The target is a MarR family transcriptional regulator from Eubacteriales.

Target sequence: MKVELMERIYSLINIFNAESKQARDYGTGDLLHHSEVHLIVAMFNHKDANASELAQALGVTNGAVTQVANKLVKKGLIERYKENGNKKDTFFRLTRQGETVYYGHERHHEEMHADAIKFMNSLNENDVNVIITLFDKLTEKMPPC

Starting binder: PPRRRRTLEELRAAGRRAARRARTAEDAMRAFIRAYAEVLRESLVETERERLFLTVMMLEGAGQVQADFEEDARR

In silico complex, binder last:
Amino acid sequence: MKVELMERIYSLINIFNAESKQARDYGTGDLLHHSEVHLIVAMFNHKDANASELAQALGVTNGAVTQVANKLVKKGLIERYKENGNKKDTFFRLTRQGETVYYGHERHHEEMHADAIKFMNSLNENDVNVIITLFDKLTEKMPPC
Amino acid sequence: PPRRRRTLEELRAAGRRAARRARTAEDAMRAFIRAYAEVLRESLVETERERLFLTVMMLEGAGQVQADFEEDARR
């Protein structure tokens, strides 16, 4: 039982990885890979951000953000703009189609996790504390790399 | 810096950042563990239920390996 539980916890990372690699159409006719949709989501959550701010939020390089942004501009999902004549800073915003992608992605995530979220929301505080304690114990005893 | 409530995407991105160089599930899990305490300390979390959601979202992000983002960007 304890070994099976640990294997299930490790498998969550593999499951999330596999799910994230699937390209999907979120309602615009565009087939989007995870880098494209995650950049759109970052722009929704960080309004009027420049590339450096988006890279920080996503944990990636500025160059990677620029490359994905170029694809999204070509698809009409985002647009660039400048502010106050500052040529160093390029800012980004979603178009209406970009917002369609965002809400489609949010709906997909809600559908993918609906049963788990419903279960977690049904737990009383004691059950939540047991689960949190499990994660605390796992993180406390796991050796550093 | 003052603690603030993080969005679900910010938590997933923190997990991706932590695991950016991981190439196996084991390495991604270790990276998650190293980053978890700091993200929790920096985040406004008022209930254990909120802590549970933070943990799960950050773990999901750790599975969304960052190296794949940069490879995908180059295509």

All structures and binding changes here come from computer prediction, and none was measured in the lab.

## Step 1: Positions 30 and 55

What does R30A+T55L do to the starting binder, our first template? Binder R30, in helix 2, only grazes target P143, while T55, in helix 3, rests against target F135.

Predicted affinity falls, and the template stays. The variant has no reliable placement on the target, so its contacts cannot be read and neither mutation can be singled out.

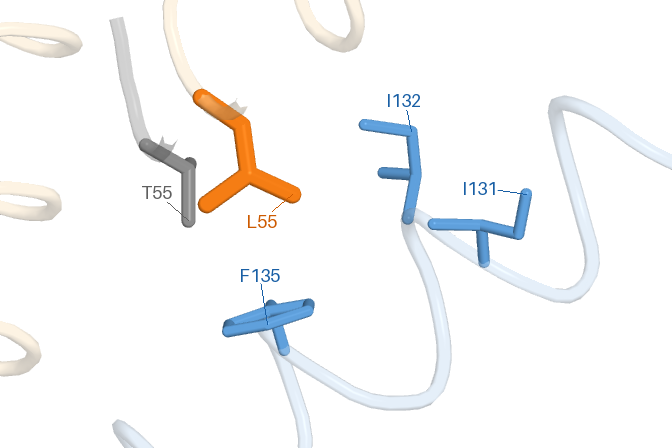
T55L beside target I131, I132 and F135, with the old side chain in gray, the new one in orange and target residues in blue. Here and below, any dashes link polar atoms that lie close in one sampled model; the text follows the consensus of the predictions, so the two can differ.

## Step 2: Positions 12 and 63

How does R12I+G63N compare? Binder R12, in helix 1, brushes target E106. G63, in helix 3, uses its backbone to hydrogen-bond with target N17.

The pair has lower predicted affinity and is dropped. Its binding mode is uncertain. Glycine allows a very close approach, which asparagine might obstruct, but R12I could also be responsible.

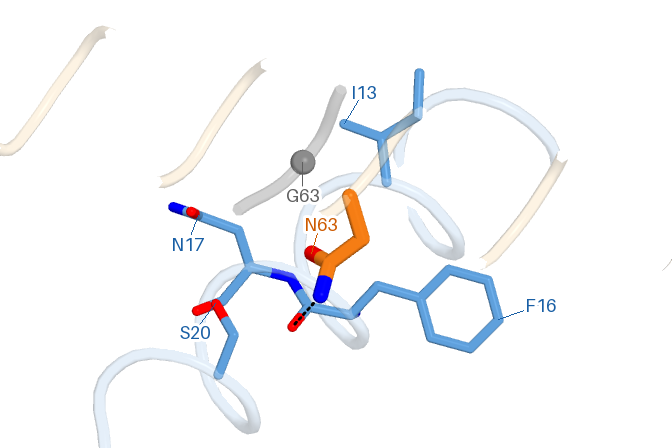
G63N with target I13, F16, N17 and S20.

## Step 3: Positions 49 and 66

What follows from R49L+Q66S, both in helix 3? Binder R49 hydrogen-bonds to the backbone of target M120 and L123 and forms a salt bridge with E125. Binder Q66 lightly touches target L58 and V60.

Predicted affinity is lower, so the template is unchanged. No dependable complex emerges. Leucine cannot make arginine's polar bonds, a plausible cost, although the serine's effect is not separated from it.

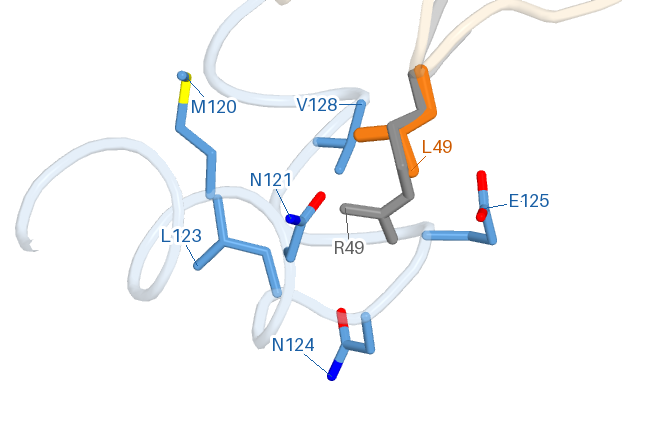
R49L overlaid on the template's pose, near target M120, L123, E125 and V128.

## Step 4: Positions 28 and 69

How does the binder respond to A28G+F69D? Its A28, in helix 2, lies against target I13. Its F69, in helix 3, covers target S35, L58, V60, A64 and V68.

Predicted affinity falls, and neither mutation is kept. With the variant's position unresolved, we can only suggest causes: aspartate is a poor match for a mostly nonpolar patch, and glycine tends to destabilize helices.

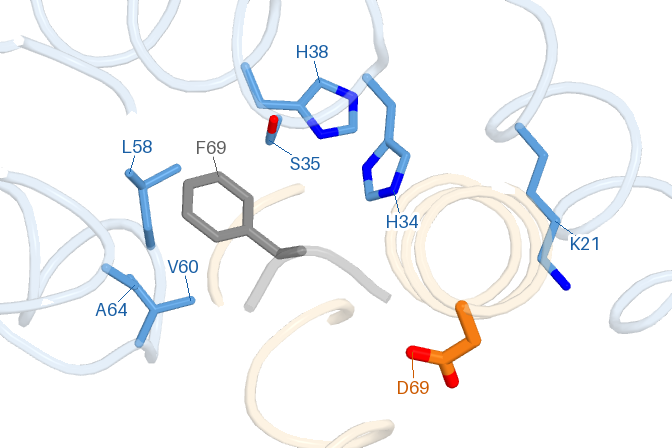
F69D overlaid on the template's pose, near target S35, L58, V60 and A64.

## Step 5: Position 74

What happens with R74Y? Binder R74 sits in the loop after helix 3 and makes only glancing contact with target Q67.

Predicted affinity rises sharply, and this variant becomes the template. Y74 hydrogen-bonds to the backbone of target S35 and nestles against S35, V60, A64 and V68, much of the patch that binder F69 covered at the start. Tyrosine seems suited to it, offering both a nonpolar ring and a hydroxyl.

The whole binder also shifts. Its E9 gains a hydrogen bond to target H46, and its R16 bonds to target H38 and the L58 backbone. Some contacts go, including the salt bridge from binder R51 to target D136. The gain may owe as much to this new pose as to the ring itself.

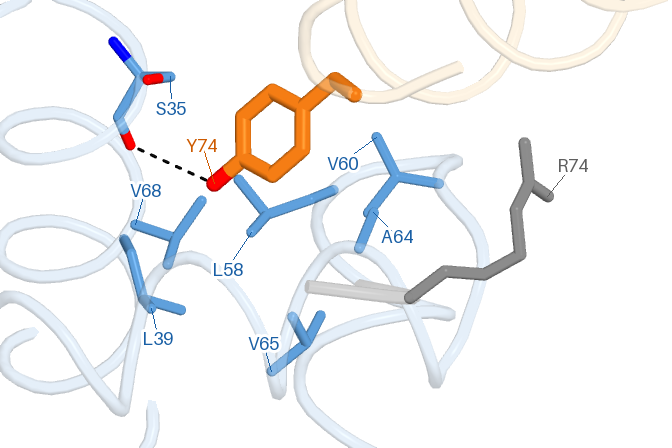
R74Y with target S35, V60, A64 and V68, the old binder overlaid on the new pose.

## Step 6: Positions 49 and 60

Where does R49A+E60D, in helix 3, lead? Binder R49 bonds to the backbone of target M120 and L123 and leans on V128. Binder E60 lies against target F16 and H109 and hydrogen-bonds to H109 and H113.

Predicted affinity is much lower, and the template stands. A49 only skims target M120 and N121, while D60 keeps F16 but loses both histidines. The shorter side chains probably cannot reach their polar partners, though the loss cannot be divided between them.

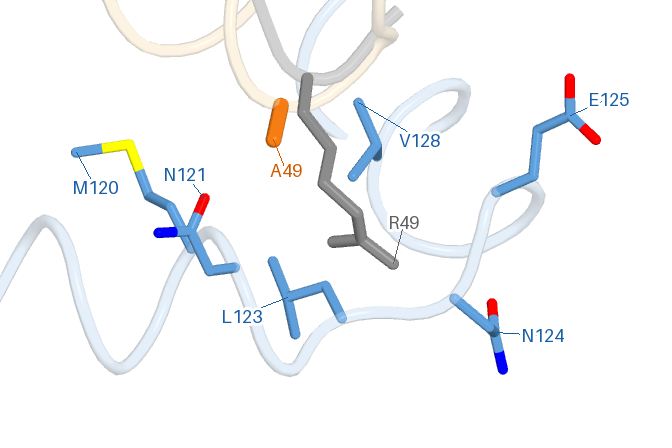
R49A near target M120, N121, L123 and V128.

## Step 7: Position 55

What is the effect of T55Q? Binder T55, in helix 3, still sits against target F135.

Predicted affinity falls steeply, and the mutation is discarded. The variant has no trustworthy docking position, leaving no contacts to explain why this template responds so strongly.

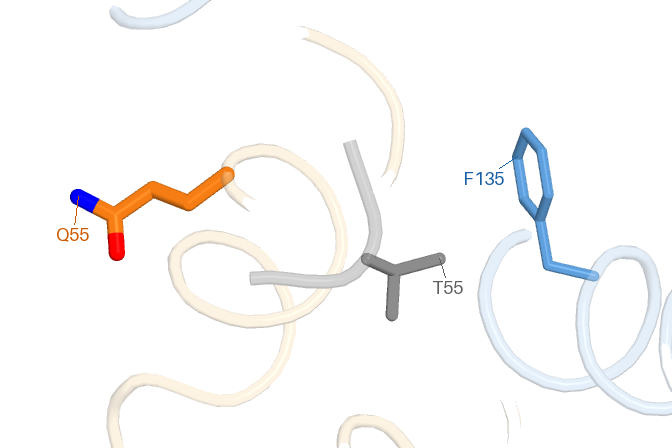
T55Q overlaid on the template's pose, beside target F135.

## Step 8: Position 9

What does the charge reversal E9K do? Binder E9, in helix 1, hydrogen-bonds to target H46 and lies against H46 and A57.

The result is a far lower predicted affinity, so E9 stays. K9 only brushes target N45, Y102 and E106. Nearby, binder A13 leaves target L58, and binder R16 loses its bonds to target H38 and L58. Glutamate can accept a hydrogen bond from histidine while charged lysine cannot, and that bond may help hold helix 1 in place.

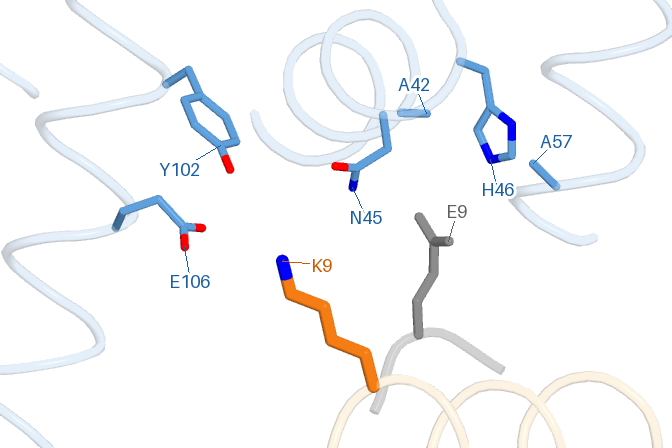
E9K with target N45, H46, A57, Y102 and E106.

## Step 9: Positions 53 and 66

How does F53Y+Q66M fare? In helix 3, binder F53 contacts target I117, and Q66 now hydrogen-bonds to target N17.

Predicted affinity is higher, and both mutations enter the template. Y53 has just a light contact with target H109, while M66 lies against N17. Next door, binder A67 gains a backbone hydrogen bond to target N17 and contact with S20. This end of helix 3 may be seated more snugly, but neither mutation is tested alone, so the credit belongs to the pair.

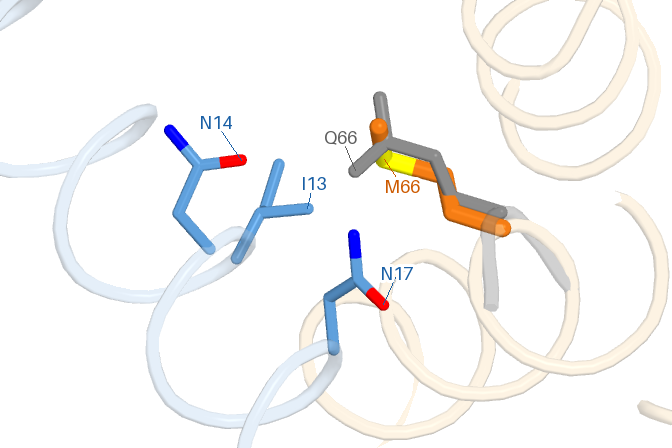
Q66M with target I13, N14 and N17.

## Step 10: Positions 32 and 55

What does F32Y+T55Q do on this template? Binder F32, in helix 2, has no consistent target contact, and T55, in helix 3, rests on target F135.

Predicted affinity is about the same, and the pair is not adopted. Y32 stays out of the interface. Q55 contacts target I132 and F135 and hydrogen-bonds to D136, while binder R41 loses its contact with D136, so gains and losses may cancel. Given step 7, tolerance for glutamine here appears to depend on the rest of the binder.

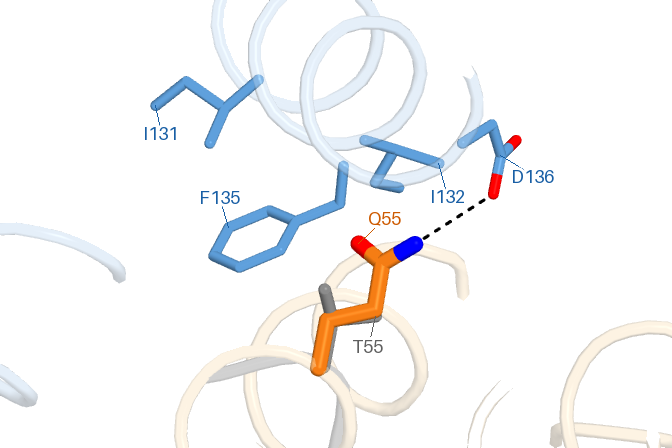
T55Q with target I131, I132, F135 and D136.

## Step 11: Position 74 again

What happens on reversing step 5 with Y74R? In the binder's end loop, Y74 bonds to the backbone of target S35 and covers S35, V60, A64 and V68.

Predicted affinity holds roughly level, and the template keeps Y74. R74 makes no lasting target contact, so the contacts do not explain the result. Perhaps, with Y53 and M66 present, the pose no longer depends on this tyrosine.

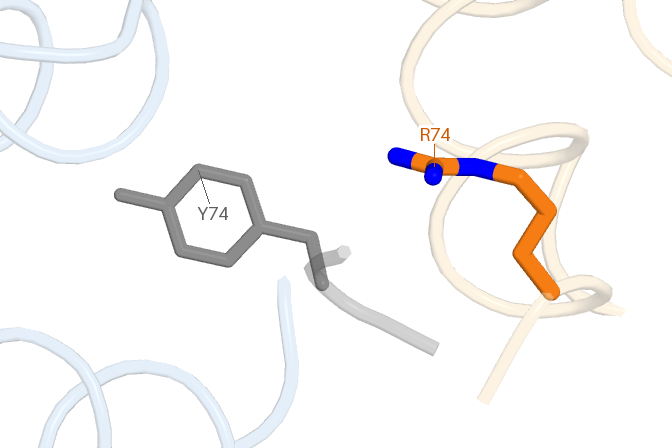
Y74R, with the old binder overlaid on the new pose and no target residue close enough to draw.

## Step 12: Position 56

What comes of V56L? Binder V56, in helix 3, sits against target M120.

There is little change in predicted affinity, and V56 remains. L56 merely grazes target L12, H113, A116 and M120. Binder E48 and Y53 pick up contacts with target I132 and I117, respectively, while binder M58 leaves target T139. The extra carbon seems to bring no better fit.

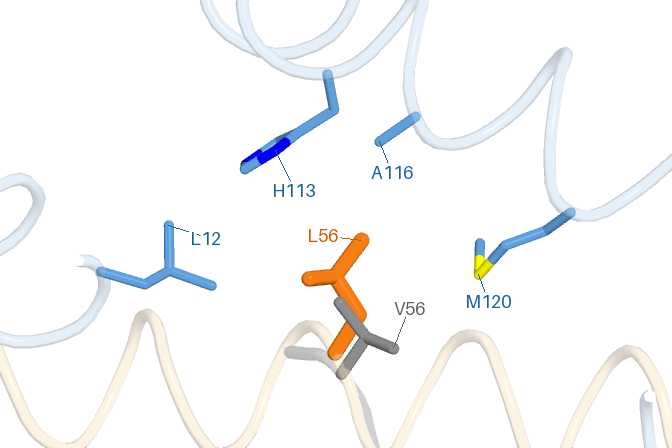
V56L with target L12, H113, A116 and M120.

## Step 13: Position 62

How does A62F affect the complex? Binder A62, in helix 3, lies against target I13.

Predicted affinity falls a long way, and alanine is retained. F62 still meets I13, but binder M29 loses that contact, and binder E9 and R30 lose their packing against target H46 and M142, respectively. New contacts from binder R20 and Y53 do not compensate. The ring probably crowds a tight spot and displaces its neighbors.

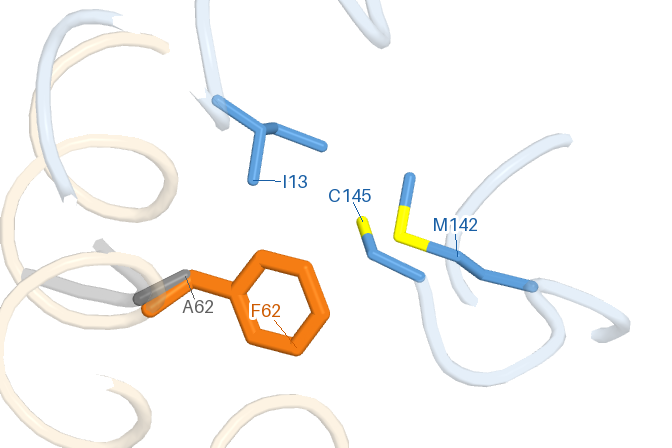
A62F with target I13, M142 and C145.

## Step 14: Positions 30 and 55 again

What about R30L+T55Q? Binder R30, in helix 2, now rests on target M142, and T55, in helix 3, on target F135.

Predicted affinity is essentially unchanged, as is the template. L30 hardly reaches M142. Q55 again meets target I132 and F135 and bonds to D136, while binder R41 leaves D136 and binder I33 leaves target T139. As in step 10, contacts appear to be traded without net benefit.

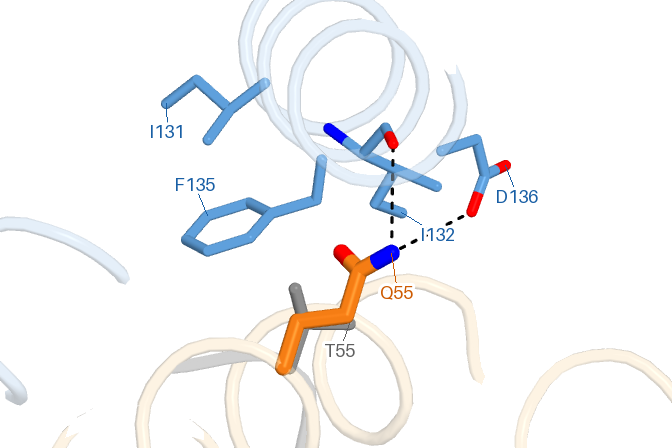
T55Q beside target I131, I132, F135 and D136.

## Step 15: Positions 13 and 38

How does A13R+E38D turn out? Binder A13, in helix 1, sits against target L58. Binder E38, in helix 2, has no regular target contact.

Lower predicted affinity rules this pair out. R13 contacts target A57 instead of L58, and binder R17 loses its hydrogen bond to the backbone of target Q56. D38 remains off the interface. A bulky, charged arginine beside a leucine is the likelier cause, though an indirect effect of E38D is possible.

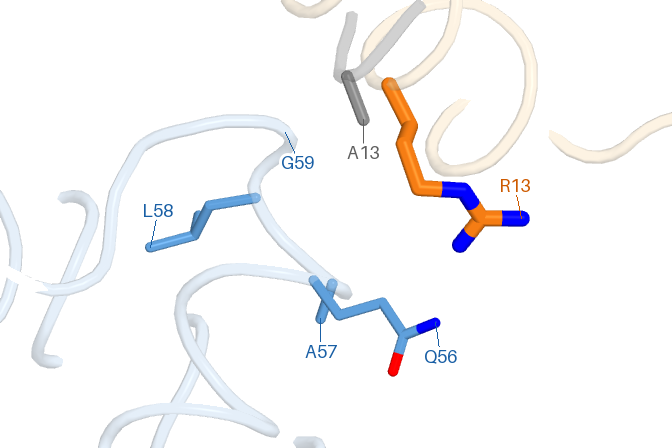
A13R with target Q56, A57, L58 and G59.

## Step 16: Position 52

What does L52Y change? Binder L52, in helix 3, fits among target M120, V128, I131 and I132.

Predicted affinity falls, so leucine stays. Y52 keeps M120, V128 and I131 but loses I132. Binder V56 also leaves target M120, and binder A67 no longer rests on target N17, though some contacts form elsewhere. This nonpolar pocket probably suits leucine's shape better than a rigid ring with a polar tip.

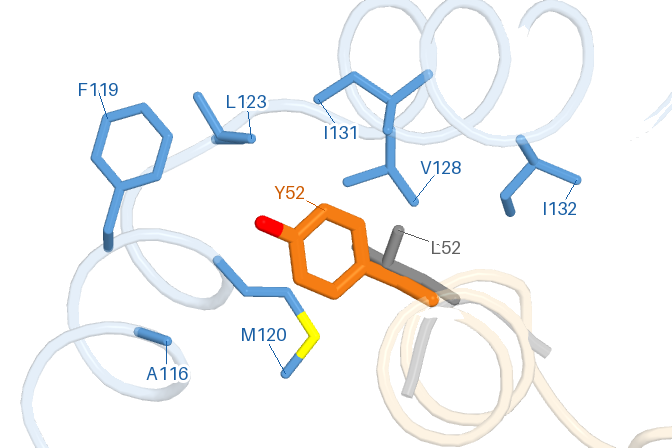
L52Y with target M120, V128, I131 and I132.

## Step 17: Positions 38 and 56

What is the result of E38R+V56L? Binder E38, in helix 2, makes no consistent target contact, while V56, in helix 3, touches target M120.

Predicted affinity stays about where it was, and neither mutation is taken up. Neither R38 nor L56 holds a contact with the target, which suggests that these positions contribute little.

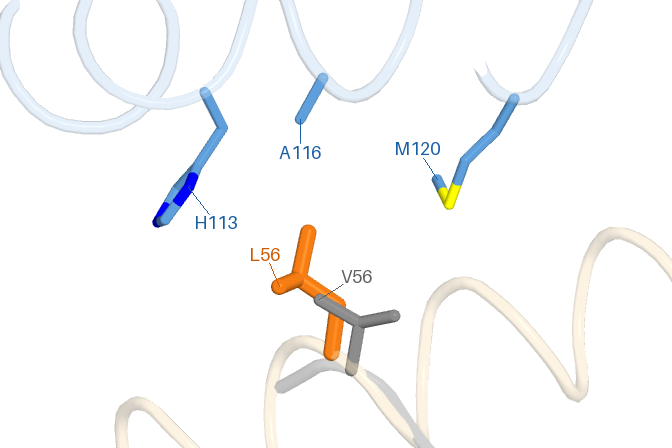
V56L near target H113, A116 and M120.

## What the target asks of a binder

The best design is the template from step 9. It carries F53Y+Q66M+R74Y and has a confidently modelled interface, with predicted affinity far above that of the start.

Final binder: PPRRRRTLEELRAAGRRAARRARTAEDAMRAFIRAYAEVLRESLVETERERLYLTVMMLEGAGQVMADFEEDAYR

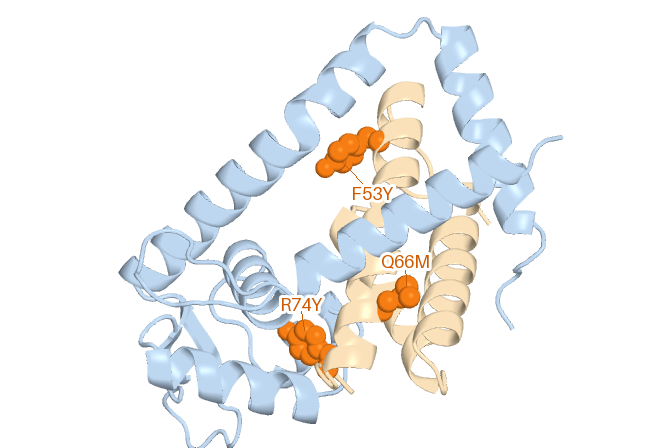
The final complex, with the target in pale blue, the binder in pale orange and side chains that differ from the start as orange spheres.

The predictions favor compact side chains where the fit is close: leucine at binder position 52 for the target pocket of M120, V128, I131 and I132, alanine at 62 against target I13, and probably alanine at 13 against target L58.

They also favor polar side chains that reach specific partners. The clearest is binder E9, bonded to target N45 and H46. Binder R49, at the backbone of target M120 and L123, and binder E60, at target H109 and H113, are supported only by paired mutations.

Binder Y53 and M66 are favored together, with M66 against target N17. Binder Y74 suits the target patch of S35, V60, A64 and V68, although its predicted benefit disappears once that pair is present. Threonine at binder position 55, against target F135, is the safer choice, since glutamine is neutral at best.

The predictions argue against aromatic rings at binder positions 52 and 62, lysine at 9, and shortening 49 and 60 together. Extra contacts in one place do not ensure higher predicted affinity when others are lost across the interface.